The surface this binder covers lies mostly along the helical C-terminal stretch of a bacterial ribose 5-phosphate isomerase B. Arginine and lysine side chains project from one end of the stretch, small and hydrophobic residues follow, and loops add further arginines at the edges. The binder is a minibinder of 89 residues with four helices.

Target sequence: MKIAIASDHAGFKYKELVKKYLSSKQIEFEDFGTSDEQLCDYPDYIAPAARALQERKVDRLIVLGGSGNGEAIVANRFRGVRCCLCLNVEMARLARMHNDSNAISIGQRLIGEDQLLTIVDTWIDTNFEGGRHARRIAKIDSSALQSSTNSIASSLAKTRN

Starting binder: HNLTPEELAKKRQAEIVKNMESEVAELGQLKKEGKLTDAQVQDALQVILVMAYLAMENGMPLKKVLDIILDLYDKYGMSDEFWEALAQQ

Folding the sequences together gives this model.
């Protein structure tokens, strides 16, 4: 598993704490920035990281900010990215179990440092349940994929006799 | 954590096929119960086509995906409903 990680200035401290944790678990990651606490625009760092997930260059994405809302919004503009805002451990667990979350957003100003690593650990280690949730996940992008699904339908139609 | 990219892709393909089978099996069960509607058949076909795309994105060849779809609908006695729904696409 390789994880992309990115933040703006408001999530920078927690990004560095999460990187230290991932290293301690021998989990490979790529840091997309920011590199310090100087003011910056979160799309500049979150978008490249989300694109890396979309392009399957990494397996998962962790984004961090002040509230985490803007980072989640940016990440979710990339088709196939399912970024969940996680304010607590239960949200992280359900994001995996029910939503097949491949990305999370963490708000440094909203989450105590004492819960940060438990949220990340729970999200990494929780399996997707599948079952009835899988068809719902498939529907998230169905209208954006209509050209591709029409092509498959045409290929199926050609197999008849 | 330590699966190769190829092993991960193969695991994802198998999960997608399992989910495709669950979709068609549910249609077969509804048909046995006399509860199957045309809307349910159309809805499931759309889900199957998206799952087929995802399987191909994970490296499954088109011919194999098509064969799996046809075999699943045949296995659960849903071939007539499949062809009717596909013709309405």
């Amino acid at each position: 598993m390789k994880i992309a990680i990115a933040s703006d200035h408001a999530g920078f401290k927690y990004k560095e704490l999460v990187k230290k944790y991932l290293s301690s678990k021998q989990i490979e990651f790529e840091d997309f920035g920011t590199s310090d606490e100087q003011l910056c625009d979160y799309p500049d760092y979150i978008a490249p990281a989300a694109r890396a997930l979309q392009e399957r260059k990494v397996d998962r994405l962790i984004v961090l900010g002040g509230s985490g809302n803007g980072e989640a919004i940016v990440a979710n503009r990339f088709r196939g990215v399912r970024c969940c805002l996680c304010l607590n451990v239960e949200m992280a667990r359900l994001a995996r179990m029910h939503n097949d979350s491949n990305a999370i957003s963490i708000g440094q100003r909203l989450i105590g440092e004492d819960q940060l690593l438990t949220i990340v650990d729970t999200w990494i280690d929780t399996n997707f349940e599948g079952g009835r949730h899988a068809r719902r996940i498939a529907k998230i992008d169905s209208s954006a994929l209509q050209s591709s699904t029409n092509s498959i339908a045409s290929s199926l139609a050609k197999t008849r006799n | 954590h330590n699966l190769t990219p190829e092993e991960l892709a193969k695991k994802r393909q198998a999960e997608i096929v399992k989910n495709m089978e669950s979709e068609v099996a549910e249609l077969g069960q509804l048909k046995k119960e006399g509860k199957l509607t045309d809307a349910q058949v159309q809805d499931a076909l759309q889900v199957i086509l998206v799952m087929a795309y995802l399987a191909m994105e994970n490296g499954m060849p088109l011919k194999k995906v098509l064969d799996i779809i046809l075999d699943l609908y045949d296995k659960y006695g849903m071939s007539d409903e499949f062809w009717e729904a596909l013709a309405q696409q």

Every structure and every effect on binding described here is a computed prediction, and none is a measurement.

In the starting complex, the binder's second helix runs along the target from Ala134 to Ala153. Binder Glu23 and Asp43 meet the basic end, at target Arg135 and Lys139, while the third and fourth helices gather around target Leu156. Each variant is made from the incumbent, the best design so far, and is judged against it.

With V47L+A52V, the modelled complex seems far more loosely bound. In the incumbent's second helix, Val47 rests against target Arg135 and Lys139, and Ala52 against target Ile152. The variant cannot be placed reliably on the target, so there are no new contacts to inspect. Both side chains grow, which suggests crowding, but either mutation or both could be responsible. The starting design remains the incumbent.

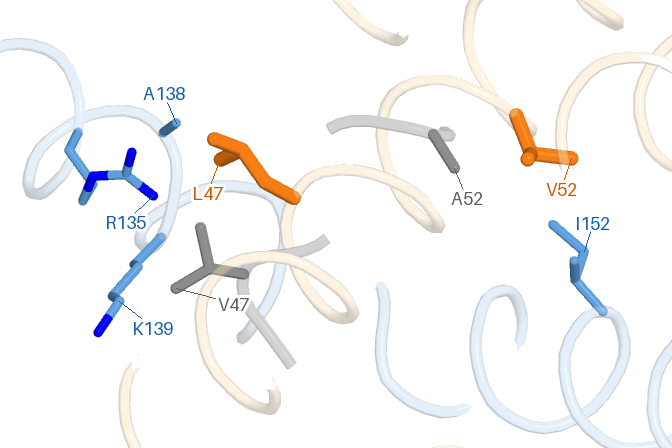
V47L+A52V with target Arg135, Ala138, Lys139 and Ile152, showing old side chains in gray, new ones in orange and target residues in blue. Here and below, any dashes link polar atoms that lie close in one sampled model; the text follows the consensus of the predictions, so the two can differ.

For L70E, the predicted direction of binding is downward. Leu70, in the binder's third helix, lies against target Leu156; glutamate gives up that contact and hydrogen-bonds to target Thr159. A charged group is costly to strip of water, and the new bond probably fails to repay the lost hydrophobic contact. Leucine stays.

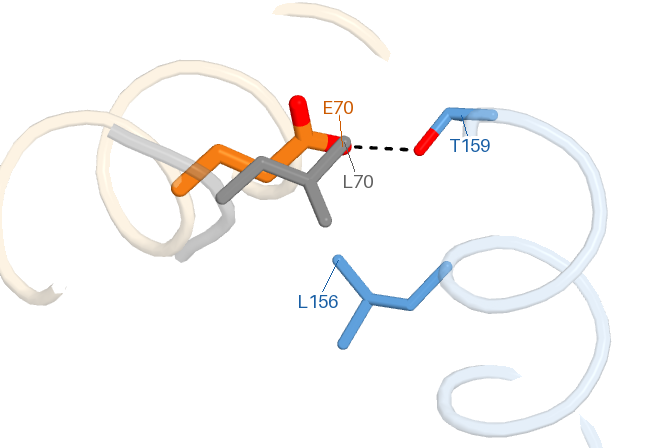
L70E with target Leu156 and Thr159.

The computed verdict on N19E is that binding worsens. Asn19, in the binder's first helix, touches target Ala134. Glutamate keeps that contact, reaches target Gly130 and hydrogen-bonds to the backbone of Gly131. These additions do not explain the decline, and they show why more contacts need not mean a better design. The mutation is dropped.

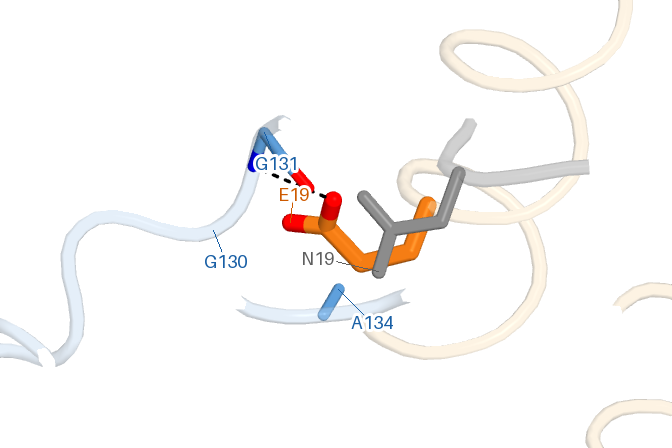
N19E with target Gly130, Gly131 and Ala134.

After E23V, predicted binding of the target deteriorates. Glu23, also in the first helix, lies along target Arg135 and forms a salt bridge with it. Valine is short and uncharged, and only grazes the arginine. Reach and charge disappear together, so this rejected variant cannot tell us which matters more.

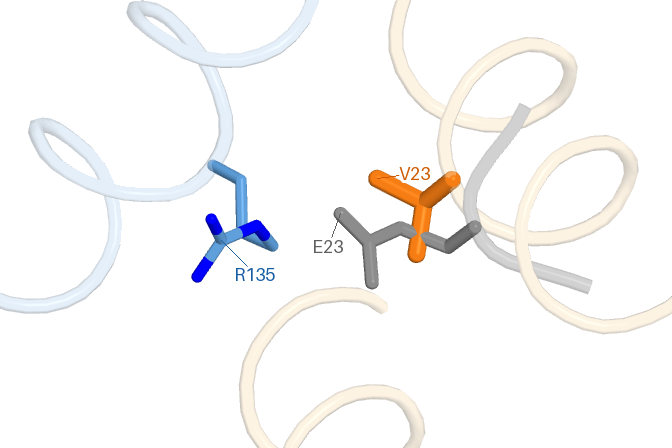
E23V with target Arg135.

Introduced into the incumbent, E23Q is expected to impair binding. Glutamine has about the reach of glutamate: it still lies along target Arg135 and adds a hydrogen bond to the backbone of target Gly131, but it cannot form the salt bridge. Binder Asp43 also loses its bridge to Arg135, which pairs with binder Glu26 instead. Shape alone appears insufficient at this position, and Glu23 is retained.

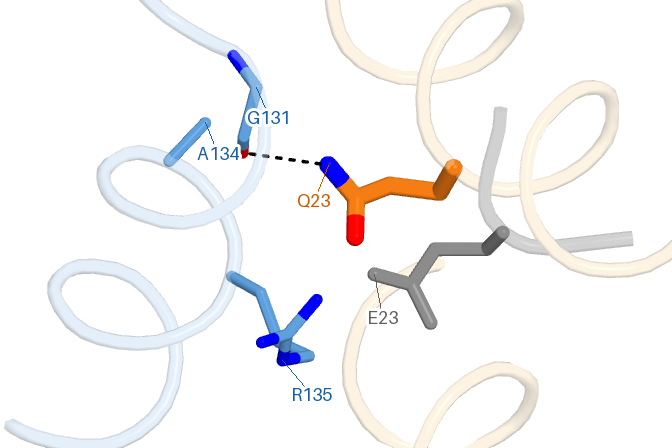
E23Q with target Gly131, Ala134 and Arg135.

The D43T variant's affinity is estimated to be far lower than the incumbent's. Asp43, in the second helix, forms salt bridges with both target Arg135 and Lys139, whereas neutral threonine makes only a glancing contact with the lysine. Binder Glu26 again pairs with Arg135, apparently a poor substitute for an acid held between the two basic side chains. The incumbent stands.

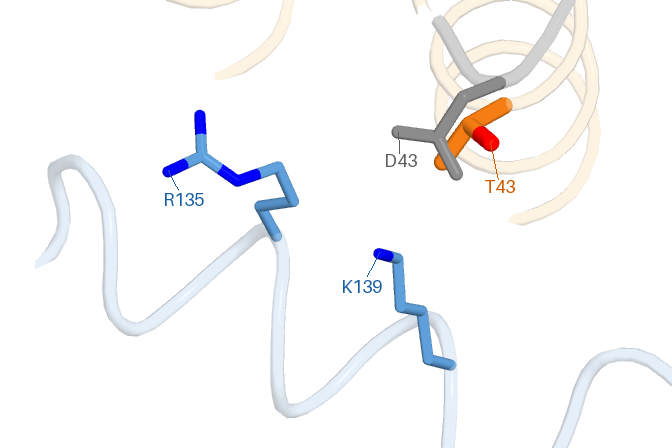
D43T with target Arg135 and Lys139.

With L66M, the predicted complex seems about as tightly bound as before. Leu66, in the third helix, touches target Ser155 and Leu156. Methionine keeps both and extends to target Thr159, while binder Ile69 loses touch with Leu156. One hydrophobic side chain seems able to stand in for another here, but with no clear gain, leucine stays.

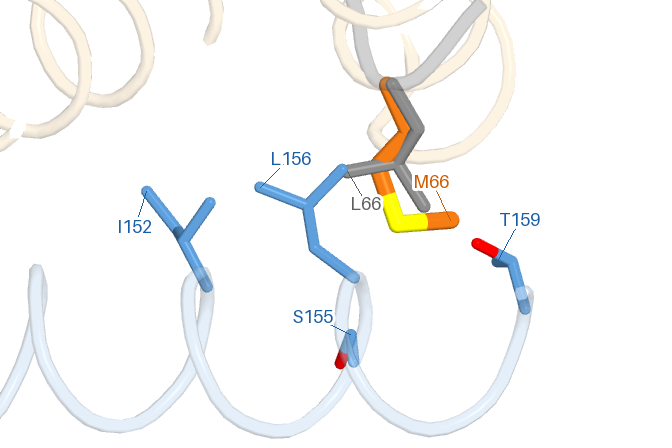
L66M with target Ile152, Ser155, Leu156 and Thr159.

For D43M, computed binding moves sharply downward. Methionine leans against target Lys139 but replaces neither of the aspartate's salt bridges. Elsewhere, binder Glu26 pairs with target Arg135, and binder Asn19 hydrogen-bonds to the backbone of target Gly131. Neither these additions nor the nonpolar contact seems to make up for the aspartate, which is kept.

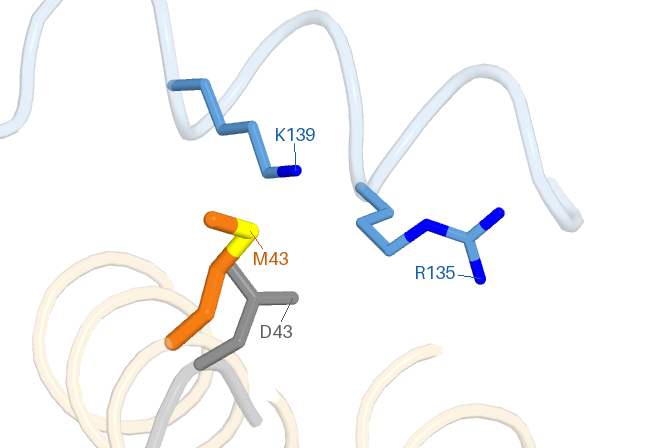
D43M with target Arg135 and Lys139.

The verdict on L3K+V50L is that predicted binding improves. Binder position 3, in the N-terminal loop, has no lasting contact with the target as either leucine or lysine. In the second helix, Val50 touches target Ala138 and Ser142; leucine keeps these and also reaches Lys139, Leu145 and Thr149. Binder Met51 gains contact with target Arg135. Fuller packing at position 50 is a plausible cause, but neither mutation is tested alone. Both pass into the new incumbent.

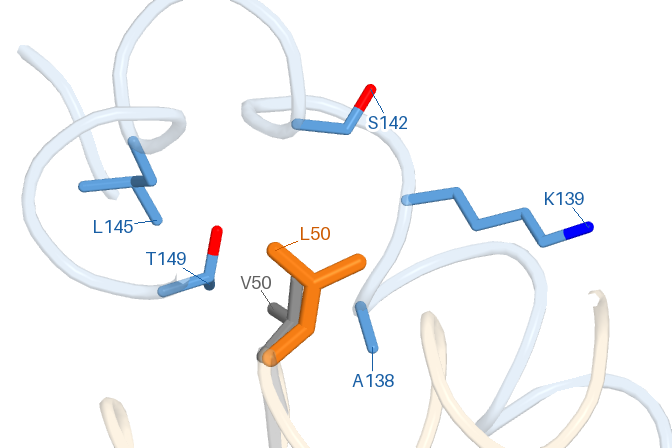
V50L with target Ala138, Lys139, Ser142, Leu145 and Thr149.

After Y53F+E57R, modelled binding deteriorates. Both positions lie in the second helix. Phenylalanine preserves the contacts of Tyr53 with target Leu145 and Ser148. Glu57, however, has a salt bridge with target Arg56, and its arginine replacement only brushes target Gln54 and Arg56. The charge reversal is the natural suspect, though the loss of the tyrosine hydroxyl cannot be ruled out. Neither mutation is kept.

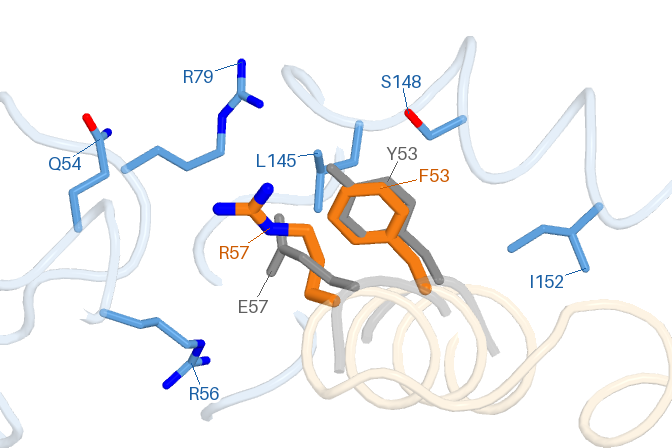
Y53F+E57R with target Gln54, Arg56, Arg79, Leu145, Ser148 and Ile152.

Placed in the incumbent, M56L leaves predicted binding essentially unaltered. Methionine and leucine at this second-helix position both rest on target Ile152, and their similar size and hydrophobicity may make them interchangeable. A backbone hydrogen bond also appears between binder His1 and target Met1, without evident benefit. Met56 stays in the binder.

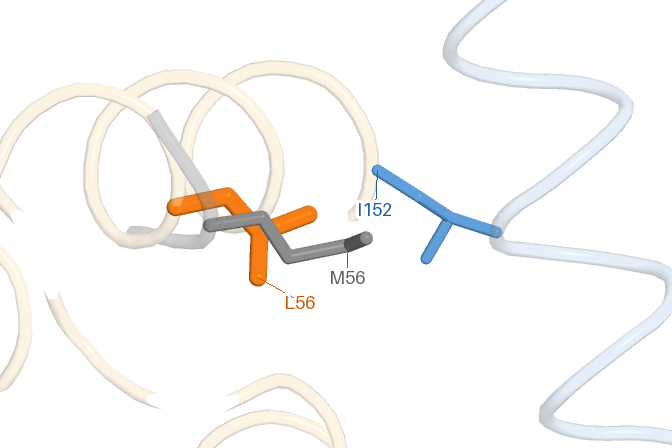
M56L with target Ile152.

The D43E variant's affinity is estimated to be much lower than the incumbent's. Glutamate preserves the salt bridges to target Arg135 and Lys139 and also lies against the lysine. Elsewhere, binder Arg12 comes near the like charge of target Arg82. The local contacts do not account for so large a loss. Since threonine, methionine and glutamate all fare badly, the site may need aspartate's short reach as well as its charge, and aspartate remains.

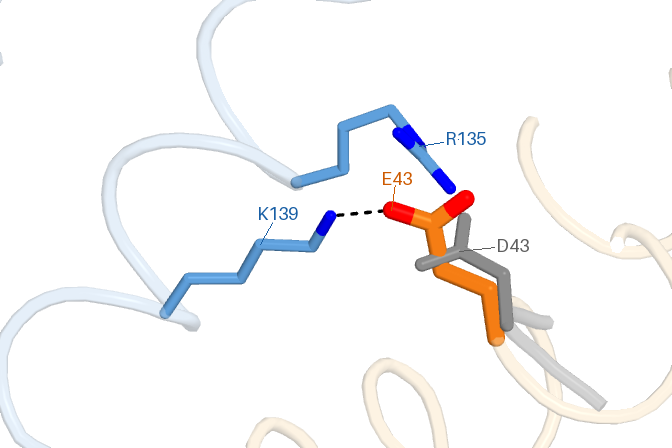
D43E with target Arg135 and Lys139.

With L54Y, the complex seems more tightly bound in the prediction. Leu54, in the second helix, touches target Ala138. Tyrosine keeps that contact, extends to target Leu145 and hydrogen-bonds to the backbone of Ala138, while binder Met51 regains contact with the same alanine. An aromatic ring with a polar tip plausibly suits a spot offering both nonpolar surface and accessible backbone. Tyr54 joins the incumbent.

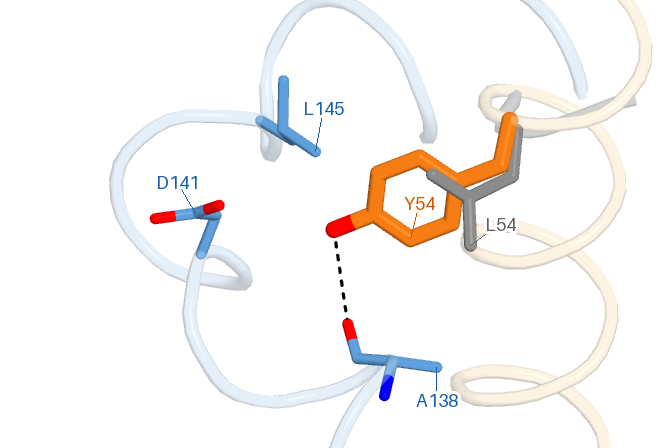
L54Y with target Ala138, Asp141 and Leu145.

For E23N, the predicted direction is steeply downward. Asparagine still touches target Arg135, but the glutamate's salt bridge is gone. The arginine also loses its bridge to binder Asp43 and its contact with binder Met51. All the neutral replacements at position 23 weaken predicted binding, which suggests that the acid helps hold Arg135 in place. Glu23 stays.

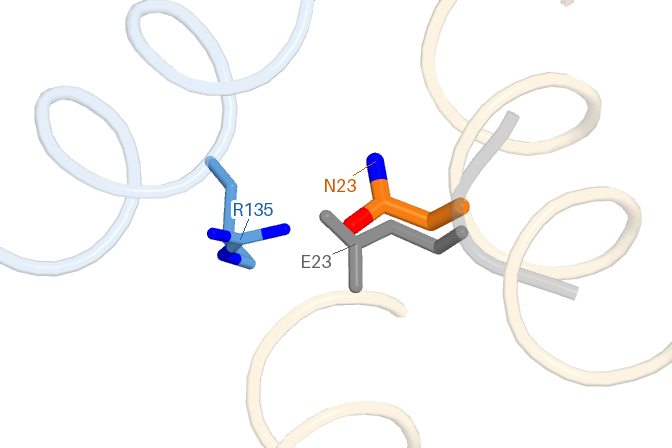
E23N with target Arg135.

The computed verdict on E26G is that binding holds steady. Neither glutamate nor glycine at this first-helix position keeps a regular contact with the target. Although Glu26 pairs with target Arg135 in some earlier variants, its side chain appears dispensable while binder Glu23 and Asp43 are present. The incumbent is unchanged.

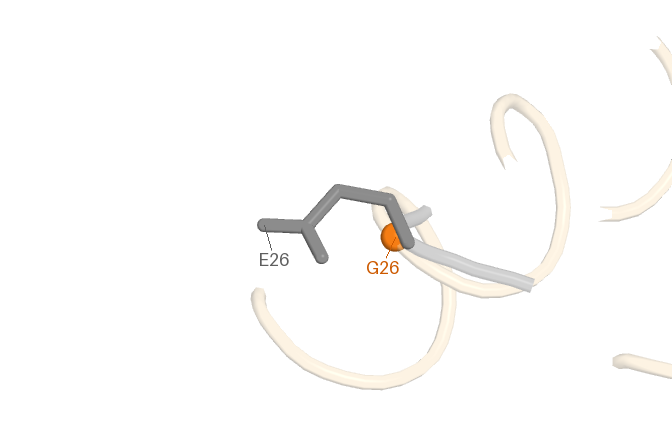
E26G, with no target residue near enough to be drawn.

After L8K+N58K, predicted binding deteriorates greatly. In the first helix, Leu8 just grazes target Asp59, and lysine forms a salt bridge with it. In the second, Asn58 lightly touches target Arg56; lysine presses against that arginine, bringing like charges together, and binder Glu57 loses its salt bridge to it. Repulsion at Arg56 may outweigh the new bridge, although the pair of mutations cannot be separated. Both are discarded.

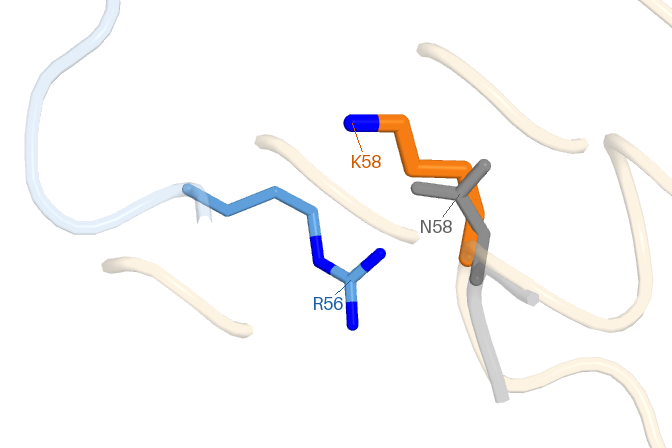
N58K with target Arg56.

Made in the incumbent, L50P is predicted to impair binding severely. Proline retains the leucine's contacts with target Ala138 and Thr149 but loses Lys139, Ser142 and Leu145. Binder Tyr54 loses its hydrogen bond to the backbone of Ala138, while binder Trp83 gains contact with target Leu156. Proline lacks the amide hydrogen that a helix uses, so it probably distorts the second helix as well as filling less space. Leu50 stays.

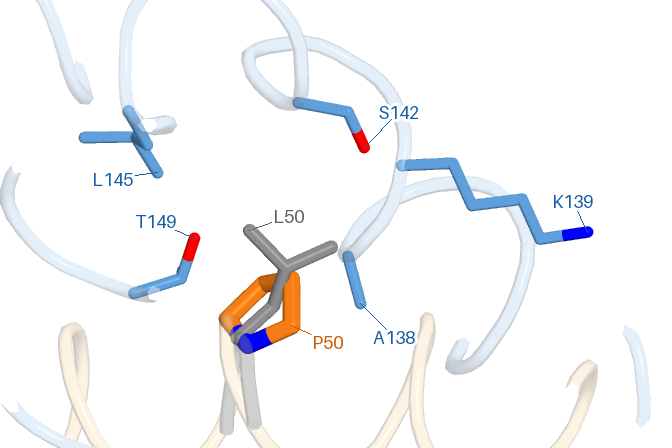
L50P with target Ala138, Lys139, Ser142, Leu145 and Thr149.

The M51F variant's affinity is estimated to be higher than the incumbent's. Phenylalanine, in the second helix, meets the same target residues as methionine: Ala134, Arg135 and Ala138. Binder Arg12 now rests against target Arg56, while binder Asn19 leaves Ala134 and Tyr54 loses its backbone hydrogen bond. These shifts do not obviously explain the gain; a rigid, flat ring may simply cover the alanines and the arginine's stem better. Phe51 is adopted, so the hydrogen bond from Tyr54 is evidently not essential.

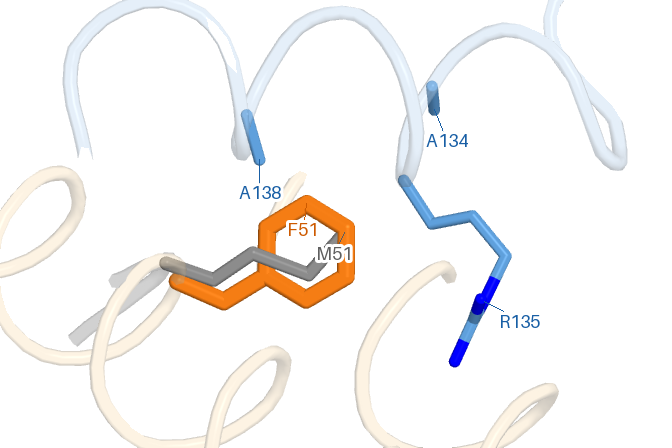
M51F with target Ala134, Arg135 and Ala138.

The best design overall carries L3K+V50L+M51F+L54Y. It is predicted to bind far better than the starting design, and its interface is modelled with confidence.

Final binder: HNKTPEELAKKRQAEIVKNMESEVAELGQLKKEGKLTDAQVQDALQVILLFAYYAMENGMPLKKVLDIILDLYDKYGMSDEFWEALAQQ

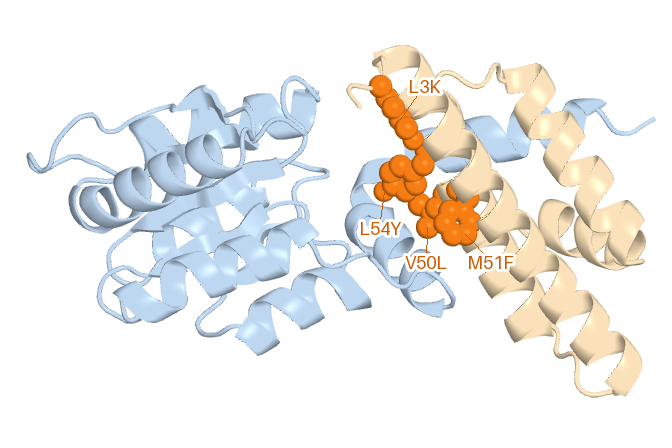
The whole final complex, with the target in pale blue, the binder in pale orange and the side chains that differ from the start as orange spheres.

What, then, does this target want? At the basic end, the predictions favor specific acids: glutamate at binder position 23 for target Arg135, and aspartate at 43 for Arg135 and Lys139. Neutral replacements do worse at both positions, and at 43 even glutamate does.

In the middle, they favor large hydrophobic or aromatic side chains on the second helix. Binder Phe51 covers target Ala134, Arg135 and Ala138, and Tyr54 spans Ala138 and Leu145, each bringing a predicted gain on its own. Leu50 reaches from Ala138 to Thr149, though its benefit is seen only together with L3K.

Toward the target's C-terminus, the favored surface is nonpolar. Binder Leu49, Ala52 and Met56 meet target Ile152, and binder Leu66, Ile69, Leu70, Phe82 and Leu86 surround target Leu156. Several of these are never varied, but leucine serves about as well as methionine at both 56 and 66.

The predictions argue against glutamate at binder positions 19 and 70, proline at 50, and enlarging 47 and 52 together. On the evidence of paired mutations only, they also favor keeping binder Glu57 opposite target Arg56 and avoiding positive charge at 57 and 58.